Designing a minibinder against a Burkholderiales response regulator

The target is a response regulator from Burkholderiales, possibly a single domain of it, and the binder is a 66-residue helical miniprotein.

Target sequence: MLRVVIIDGNAISRALLHTVLTEGGHQVIGDSNTSPSNVAKMIGLDPQLVCVDVAYADDGWALVDEIRTALPKAIICMVSGKFEAATIEEGATKHGVHGFIAKPFKGATVMAIIRNAILKVVRKQQAKLDTQDAANGENAGEAPESGAEGDAGQ

Starting binder: MSPRERAEALLDAAVDFYKEIEEAASEELYERLRRFYRENRDEIVGNAGLARIFRAMFQEMARRLQ

Folding the sequences together gives this model.
């Protein structure tokens, strides 16, 4: 369960995503449009996940970078009606974006994208630990069931 | 049909209305939305997520048709 904020200029989109996230077991702690004062309020809530649609922002990457800088530990998912491959690659490689949610929302798809974003962070942390173990000596054992339970989370 | 299955079906319908609103709002679409809401009112009002979504759709339709 993550504490989530939604930043999106479209009120129907915000309501849909709010409902999908809540039914999926996450806690939506705030939602707003993309005005600068509202963005600052959402950042101030210290969320674990930010879902942001930049379509209504003057500079979409600047908004993403503001969130990334202010919340260095948060998971960021971009939301859009359409994603070009170049936008996905730039967001992932240059701006620390962990997921890309296309409108209109389907609950299962949104939850899968978020689960994959979480799993990427968990697997990256495990790979870091495995590399450290290999540097100290060969170690082939698998992690216990705690990782499997996280993967099986519905 | 369980209440959860009914709520999921209503959410799917809401997504379809959202897609239609984003493509082109019209008086005919607004009447269809109102009729769907009246036919399912008890389930929608009793579910905070569904109520939030339909309120947003009604507000947006009113804005676009002015």
């Amino acid at each position: 369960m993550l504490r989530v904020v939604i930043i999106d200029g479209n009120a129907i989109s915000r309501a849909l995503l709010h409902t999908v996230l809540t039914e999926g077991g996450h806690q939506v702690i705030g939602d707003s449009n993309t005005s600068p004062s509202n963005v600052a309020k959402m950042i101030g809530l210290d969320p674990q996940l930010v879902c942001v649609d930049v379509a209504y922002a003057d500079d979409g990457w600047a908004l993403v970078d503001e969130i990334r800088t202010a919340l260095p530990k948060a998971i960021i998912c971009m939301v859009s009606g359409k994603f070009e491959a170049a936008t996905i690659e730039e967001g992932a490689t240059k701006h620390g974006v962990h997921g890309f949610i296309a409108k209109p929302f389907k609950g299962a798809t949104v939850m899968a994208i978020i689960r994959n974003a979480i799993l990427k962070v968990v697997r990256k942390q495990q790979a870091k630990l495995d590399t450290q173990d290999a540097a100290n000596g060969e170690n082939a054992g698998e992690a216990p069931e705690s990782g499997a339970e996280g993967d099986a989370g519905q | 049909m369980s209440p959860r299955e009914r709520a999921e079906a209503l959410l799917d319908a809401a997504v379809d209305f959202y897609k239609e609103i984003e493509e082109a709002a019209s008086e005919e679409l607004y009447e269809r939305l109102r009729r769907f809401y009246r036919e399912n009112r008890d389930e929608i009002v009793g579910n905070a997520g569904l109520a939030r979504i339909f309120r947003a759709m009604f507000q947006e339709m009113a804005r676009r048709l002015q």

The target's site comprises a helix bearing Ile12, Ala15, Leu16, Thr19 and Glu23, a loop from Lys103 to Lys106, and nearby Asn10 and Asp31. The binder meets it with helices 1 and 3. Every structure and outcome here is computed, and none has been checked by experiment. Each variant is built from and compared with the running best, initially the starting binder, and all substitutions are in the binder.

Problem: What follows from L11Q and E22D in helix 1, with E60R in helix 3?

Solution: Predicted affinity falls sharply. No reliable pose emerges, so only the old contacts are known. Binder Glu22 hydrogen-bonds to target Asn10, which a shorter aspartate may not reach, and binder Glu60 lies against target Ile12. The starting binder stays.

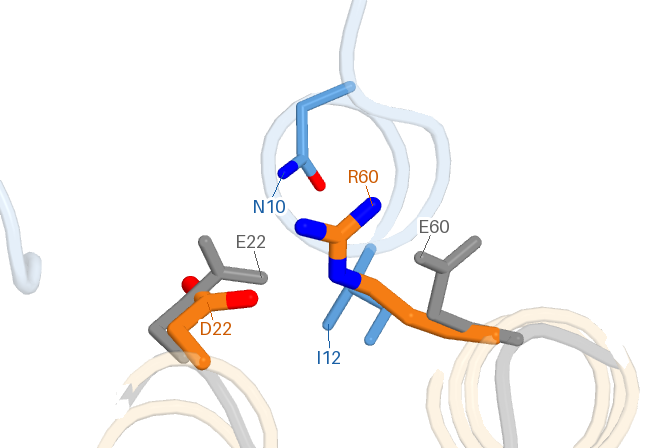
E22D and E60R laid onto the earlier pose near target Asn10 and Ile12, with old side chains gray, new ones orange and target residues blue. Dashes in these pictures mark polar contacts in a single prediction; a bond that most other predictions lack is treated as absent in the text.

Problem: How does the binder fare with E22K, N47S and I53L?

Solution: These are predicted to weaken binding greatly, and the pose is uncertain. Binder Ile53 rests on target Ala15, Leu16 and Thr19, where leucine's different branching may fit poorly, though the other substitutions could equally be responsible.

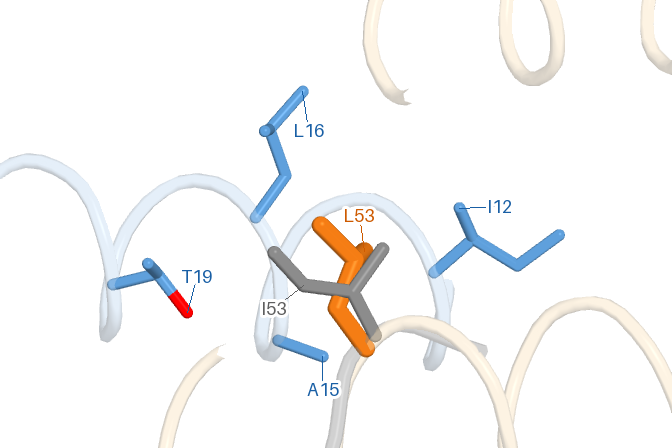
I53L beside target Ile12, Ala15, Leu16 and Thr19.

Problem: What do A9R in helix 1 and A48P in helix 3 do?

Solution: They are predicted to be advantageous, and this variant becomes the running best. Neither position holds a steady contact with the target before or after, so contacts do not explain the gain.

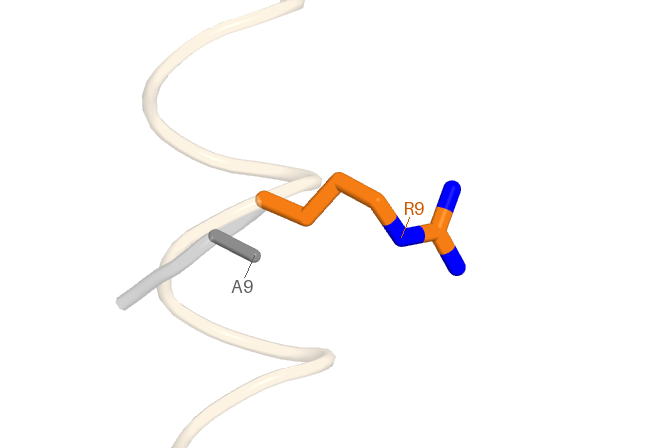
A9R, with no target residue close enough to draw.

Problem: What happens with M1P, V15L and K19A?

Solution: The modelled interaction gets weaker, and the variant is set aside. Binder Val15 and Lys19 both touched target Pro104. The new leucine reaches target Leu16 and Phe105 instead, while the alanine loses contact. Binder Tyr18 gains contacts with target Ser13 and Lys103, and binder Pro1 has no steady partner.

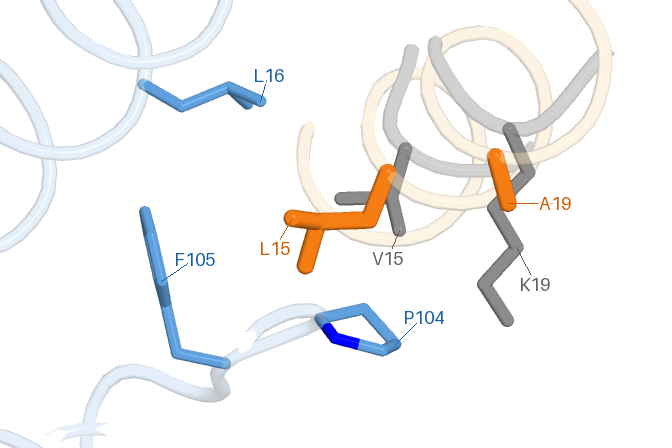
V15L and K19A near target Leu16, Pro104 and Phe105.

Problem: What about V15L and K19A together with E8A?

Solution: Predicted affinity rises, and all three are carried forward. Binder Leu15 meets target Leu16, Phe105 and Lys106, and binder Ala19 stays against target Pro104. Binder Leu11 settles onto target Thr19 and Val20, and binder Asp16 forms a salt bridge with target Lys106, although hydrogen bonds to target Asn10 and Thr19 go. Only positions 1 and 8 differ from the previous variant, and neither steadily touches the target, so their influence is presumably indirect.

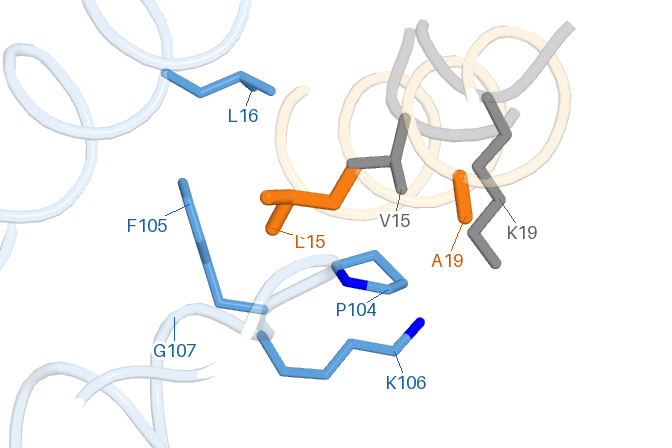
V15L and K19A beside target Leu16 and Pro104 through Gly107.

Problem: How does helix 3 respond to I53P, A56M and M57F?

Solution: The set is predicted to be damaging. Binder Pro53 keeps target Leu16 but gives up Ala15 and Thr19, and proline may distort the helix. The binder's new Met56 and Phe57 add contacts with target Ala15 and Leu16 respectively, but its Ile21 leaves target Ile12 and its Arg52 loses a hydrogen bond to target His18.

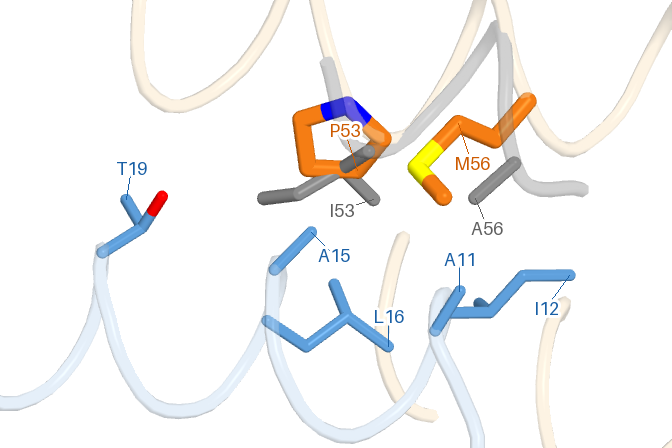
I53P and A56M near target Ala11, Ile12, Ala15, Leu16 and Thr19.

Problem: What is the effect of I21V, E22N and L50Q?

Solution: They are predicted to weaken binding. Binder Ile21 sat against target Ile12, which the shorter valine only grazes, suggesting lost hydrophobic packing. The binder's Asn22 and Gln50 make only glancing contacts.

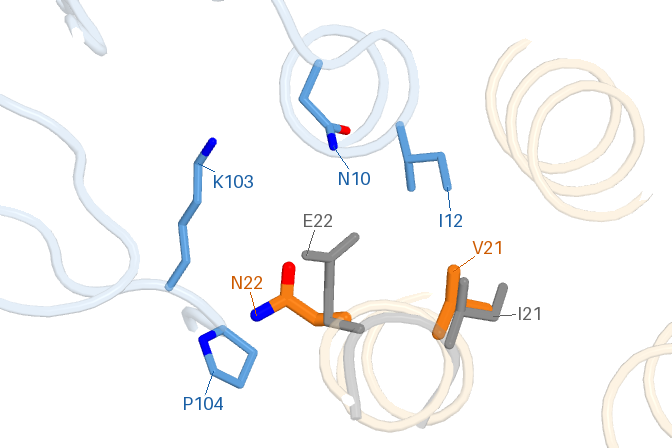
I21V and E22N near target Asn10, Ile12, Lys103 and Pro104.

Problem: What comes of R4Y, L11E and L15A?

Solution: The modelled interaction gets much weaker. Binder position 11 trades packing against target Thr19 and Val20 for a negative charge near target Glu23, a likely repulsion. Binder Ala15 only brushes target Leu16 and Phe105, which leucine covered, and binder Arg52 loses its salt bridge to target Asp31.

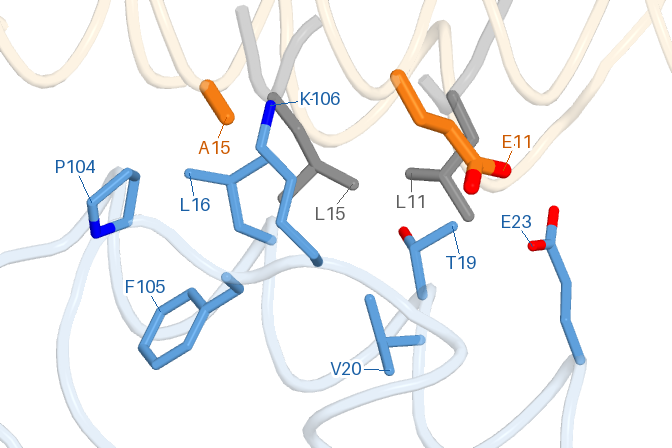
L15A and L11E facing target Leu16, Thr19, Val20, Glu23 and Phe105.

Problem: How do L15F, E22K and R52H compare with the running best?

Solution: Predicted affinity falls. Binder Phe15 extends to target Val20 and Gly107, but binder Leu11 loses that valine, perhaps through crowding. Binder Lys22 leans on target Lys103 and Pro104. Binder His52 retains only target Ala15, giving up arginine's bonds to target His18 and Asp31.

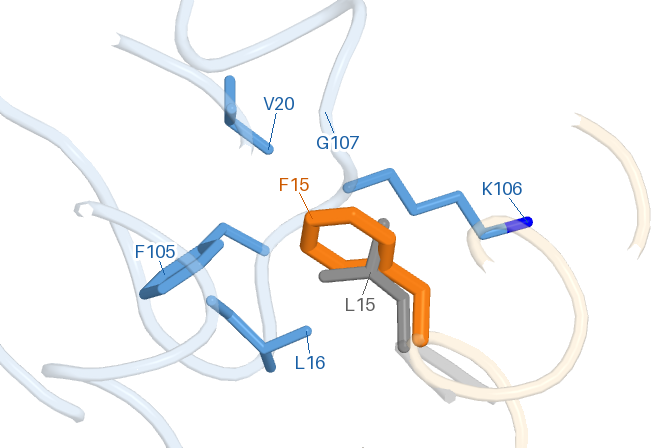
L15F among target Leu16, Val20, Phe105, Lys106 and Gly107.

Problem: What results from R38E and D42R in helix 2, with G49K in helix 3?

Solution: They are predicted to strengthen binding, and all three enter the running best. Binder Gly49 only skimmed target Thr19, whereas lysine lies along target Thr19 and Thr22 and forms a salt bridge with Glu23. That is the likeliest explanation, since the helix 2 positions have no steady target contacts, but no variant isolates it.

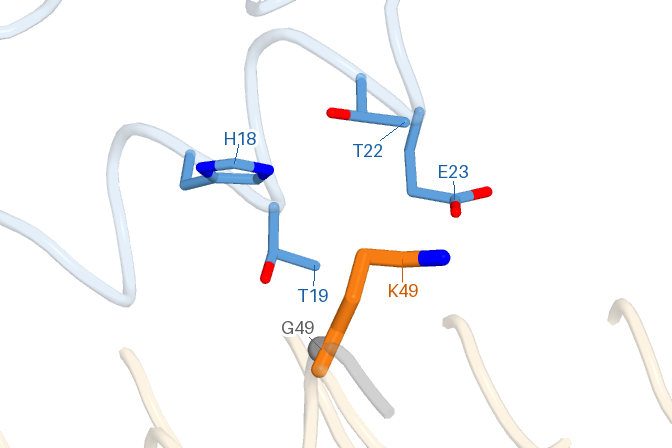
G49K near target His18, Thr19, Thr22 and Glu23.

Problem: What happens with D16E, E22M and M57Y?

Solution: They are predicted to be very damaging, with no dependable pose. Binder Asp16 paired with target Lys106, and glutamate keeps the charge but alters the reach. Binder Met57 lay against target Ile12, where a rigid tyrosine may not fit.

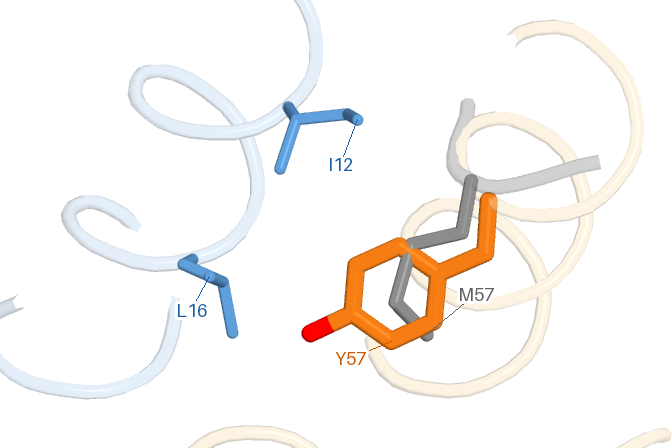
M57Y beside target Ile12 and Leu16.

Problem: How does the binder take A14W, Y18F and I53H?

Solution: Predicted affinity falls steeply, and the binder cannot be placed with confidence. Binder Tyr18 spanned target Ile12, Ser13, Leu16, Pro104 and Phe105, and phenylalanine removes only its hydroxyl. A bulky tryptophan or a polar histidine near target Leu16 could also be the cause.

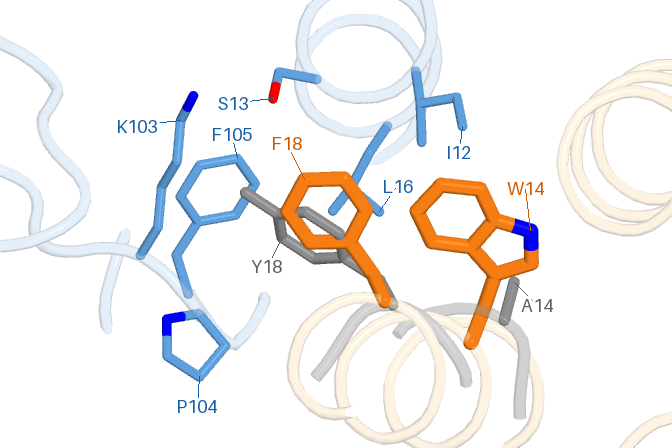
Y18F and A14W near target Ile12, Ser13, Leu16, Pro104 and Phe105.

Problem: What do A19I and M57S do?

Solution: The modelled interaction gets far weaker, and no trustworthy pose remains. Isoleucine adds branched bulk where binder Ala19 touched target Pro104, while serine removes most of the hydrophobic side chain that met target Ile12. Either could matter.

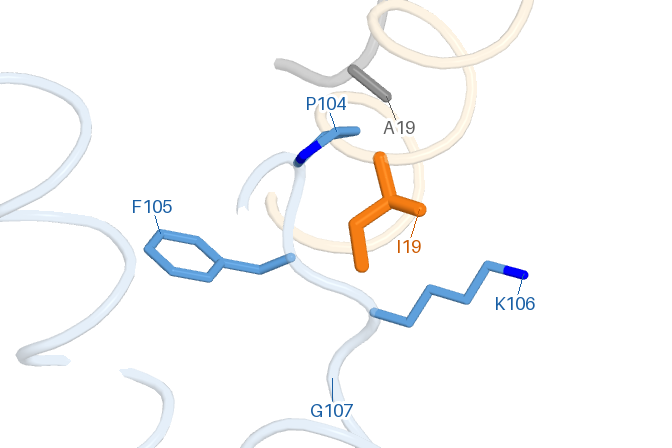
A19I beside target Pro104 through Gly107.

Problem: What follows from Y30L, K49H and M57L?

Solution: They are predicted to weaken binding greatly. Binder His49 still touches target Thr19 but loses Thr22 and the Glu23 salt bridge, consistent with a need for length and positive charge. Binder Leu57 keeps target Ile12. Binder position 30 has no steady target contact, though it could affect the fold.

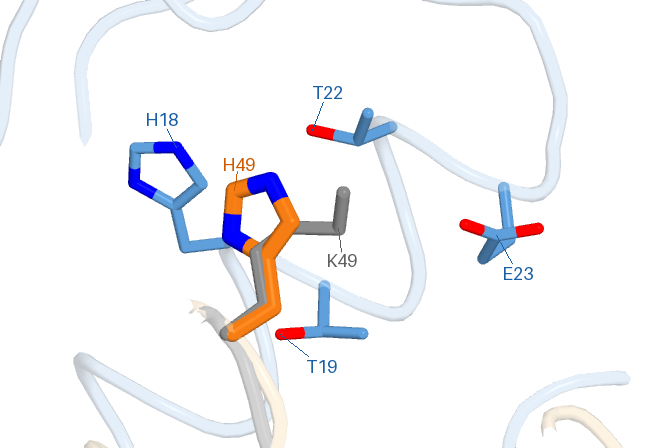
K49H near target His18, Thr19, Thr22 and Glu23.

Problem: What is the effect of A14G, R52E and E60A?

Solution: The combination is predicted to be highly damaging and yields no clear pose. Binder Arg52 paired with target Asp31 despite the nearby positive charge of target Arg14, and glutamate would probably repel that aspartate. Glycine may also loosen helix 1, and alanine offers target Ile12 less surface.

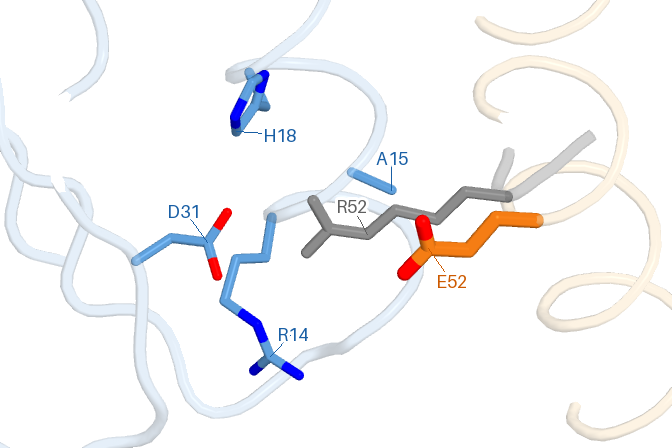
R52E facing target Arg14, Ala15, His18 and Asp31.

Problem: How do D16V and R52I fare?

Solution: Predicted affinity falls a long way, and the pose is unresolved. Hydrophobic side chains cannot form the salt bridges that binder Asp16 and Arg52 made to target Lys106 and Asp31, a plausible reason for the drop.

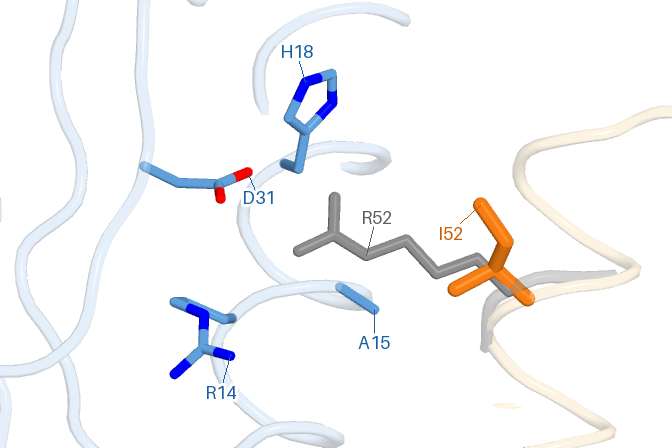
R52I facing target Arg14, Ala15, His18 and Asp31.

Problem: What comes of L11Y, L15R and A19F?

Solution: The modelled interaction gets much weaker, with no convincing pose. Binder Leu15 nestled among target Leu16, Val20 and Phe105, an unlikely home for arginine's charge. The two new rings may also crowd target Thr19, Val20 and Pro104.

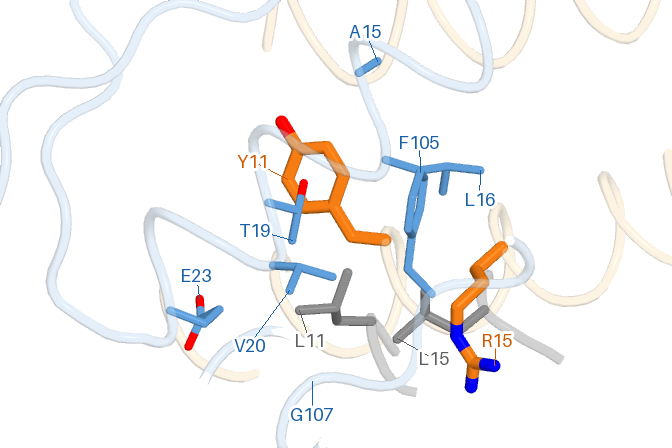
L15R and L11Y near target Leu16, Thr19, Val20 and Phe105.

The best design overall carries E8A, A9R, V15L, K19A, R38E, D42R, A48P and G49K. It is predicted to bind far more strongly than the starting binder, and its interface is modelled with confidence.

Final binder: MSPRERAARLLDAALDFYAEIEEAASEELYERLRRFYEENRREIVGNPKLARIFRAMFQEMARRLQ

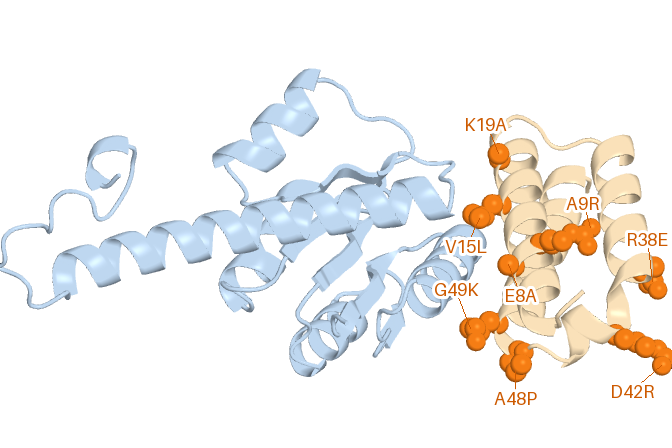
The final complex, with the target pale blue, the binder pale orange and side chains that differ from the start as orange spheres.

For this target, the predictions favor a hydrophobic center edged with complementary charges, though grouped substitutions make each preference an inference. The binder's Leu11 and Leu15 together cover target Leu16, Thr19, Val20 and Phe105. Its Tyr18 spans helix and loop, and its small Ala19 meets target Pro104. Binder Ile21, Ala56, Met57 and Glu60 surround target Ile12, while binder Ile53 covers target Ala15, Leu16 and Thr19. At the edges, binder Asp16, Lys49 and Arg52 pair with target Lys106, Glu23 and Asp31 respectively.

The predictions argue against removing those charges, placing charges or aromatic rings at binder positions 11 and 15, shrinking Leu15 or Ile21, and replacing Ile53 or Met57, even with leucine.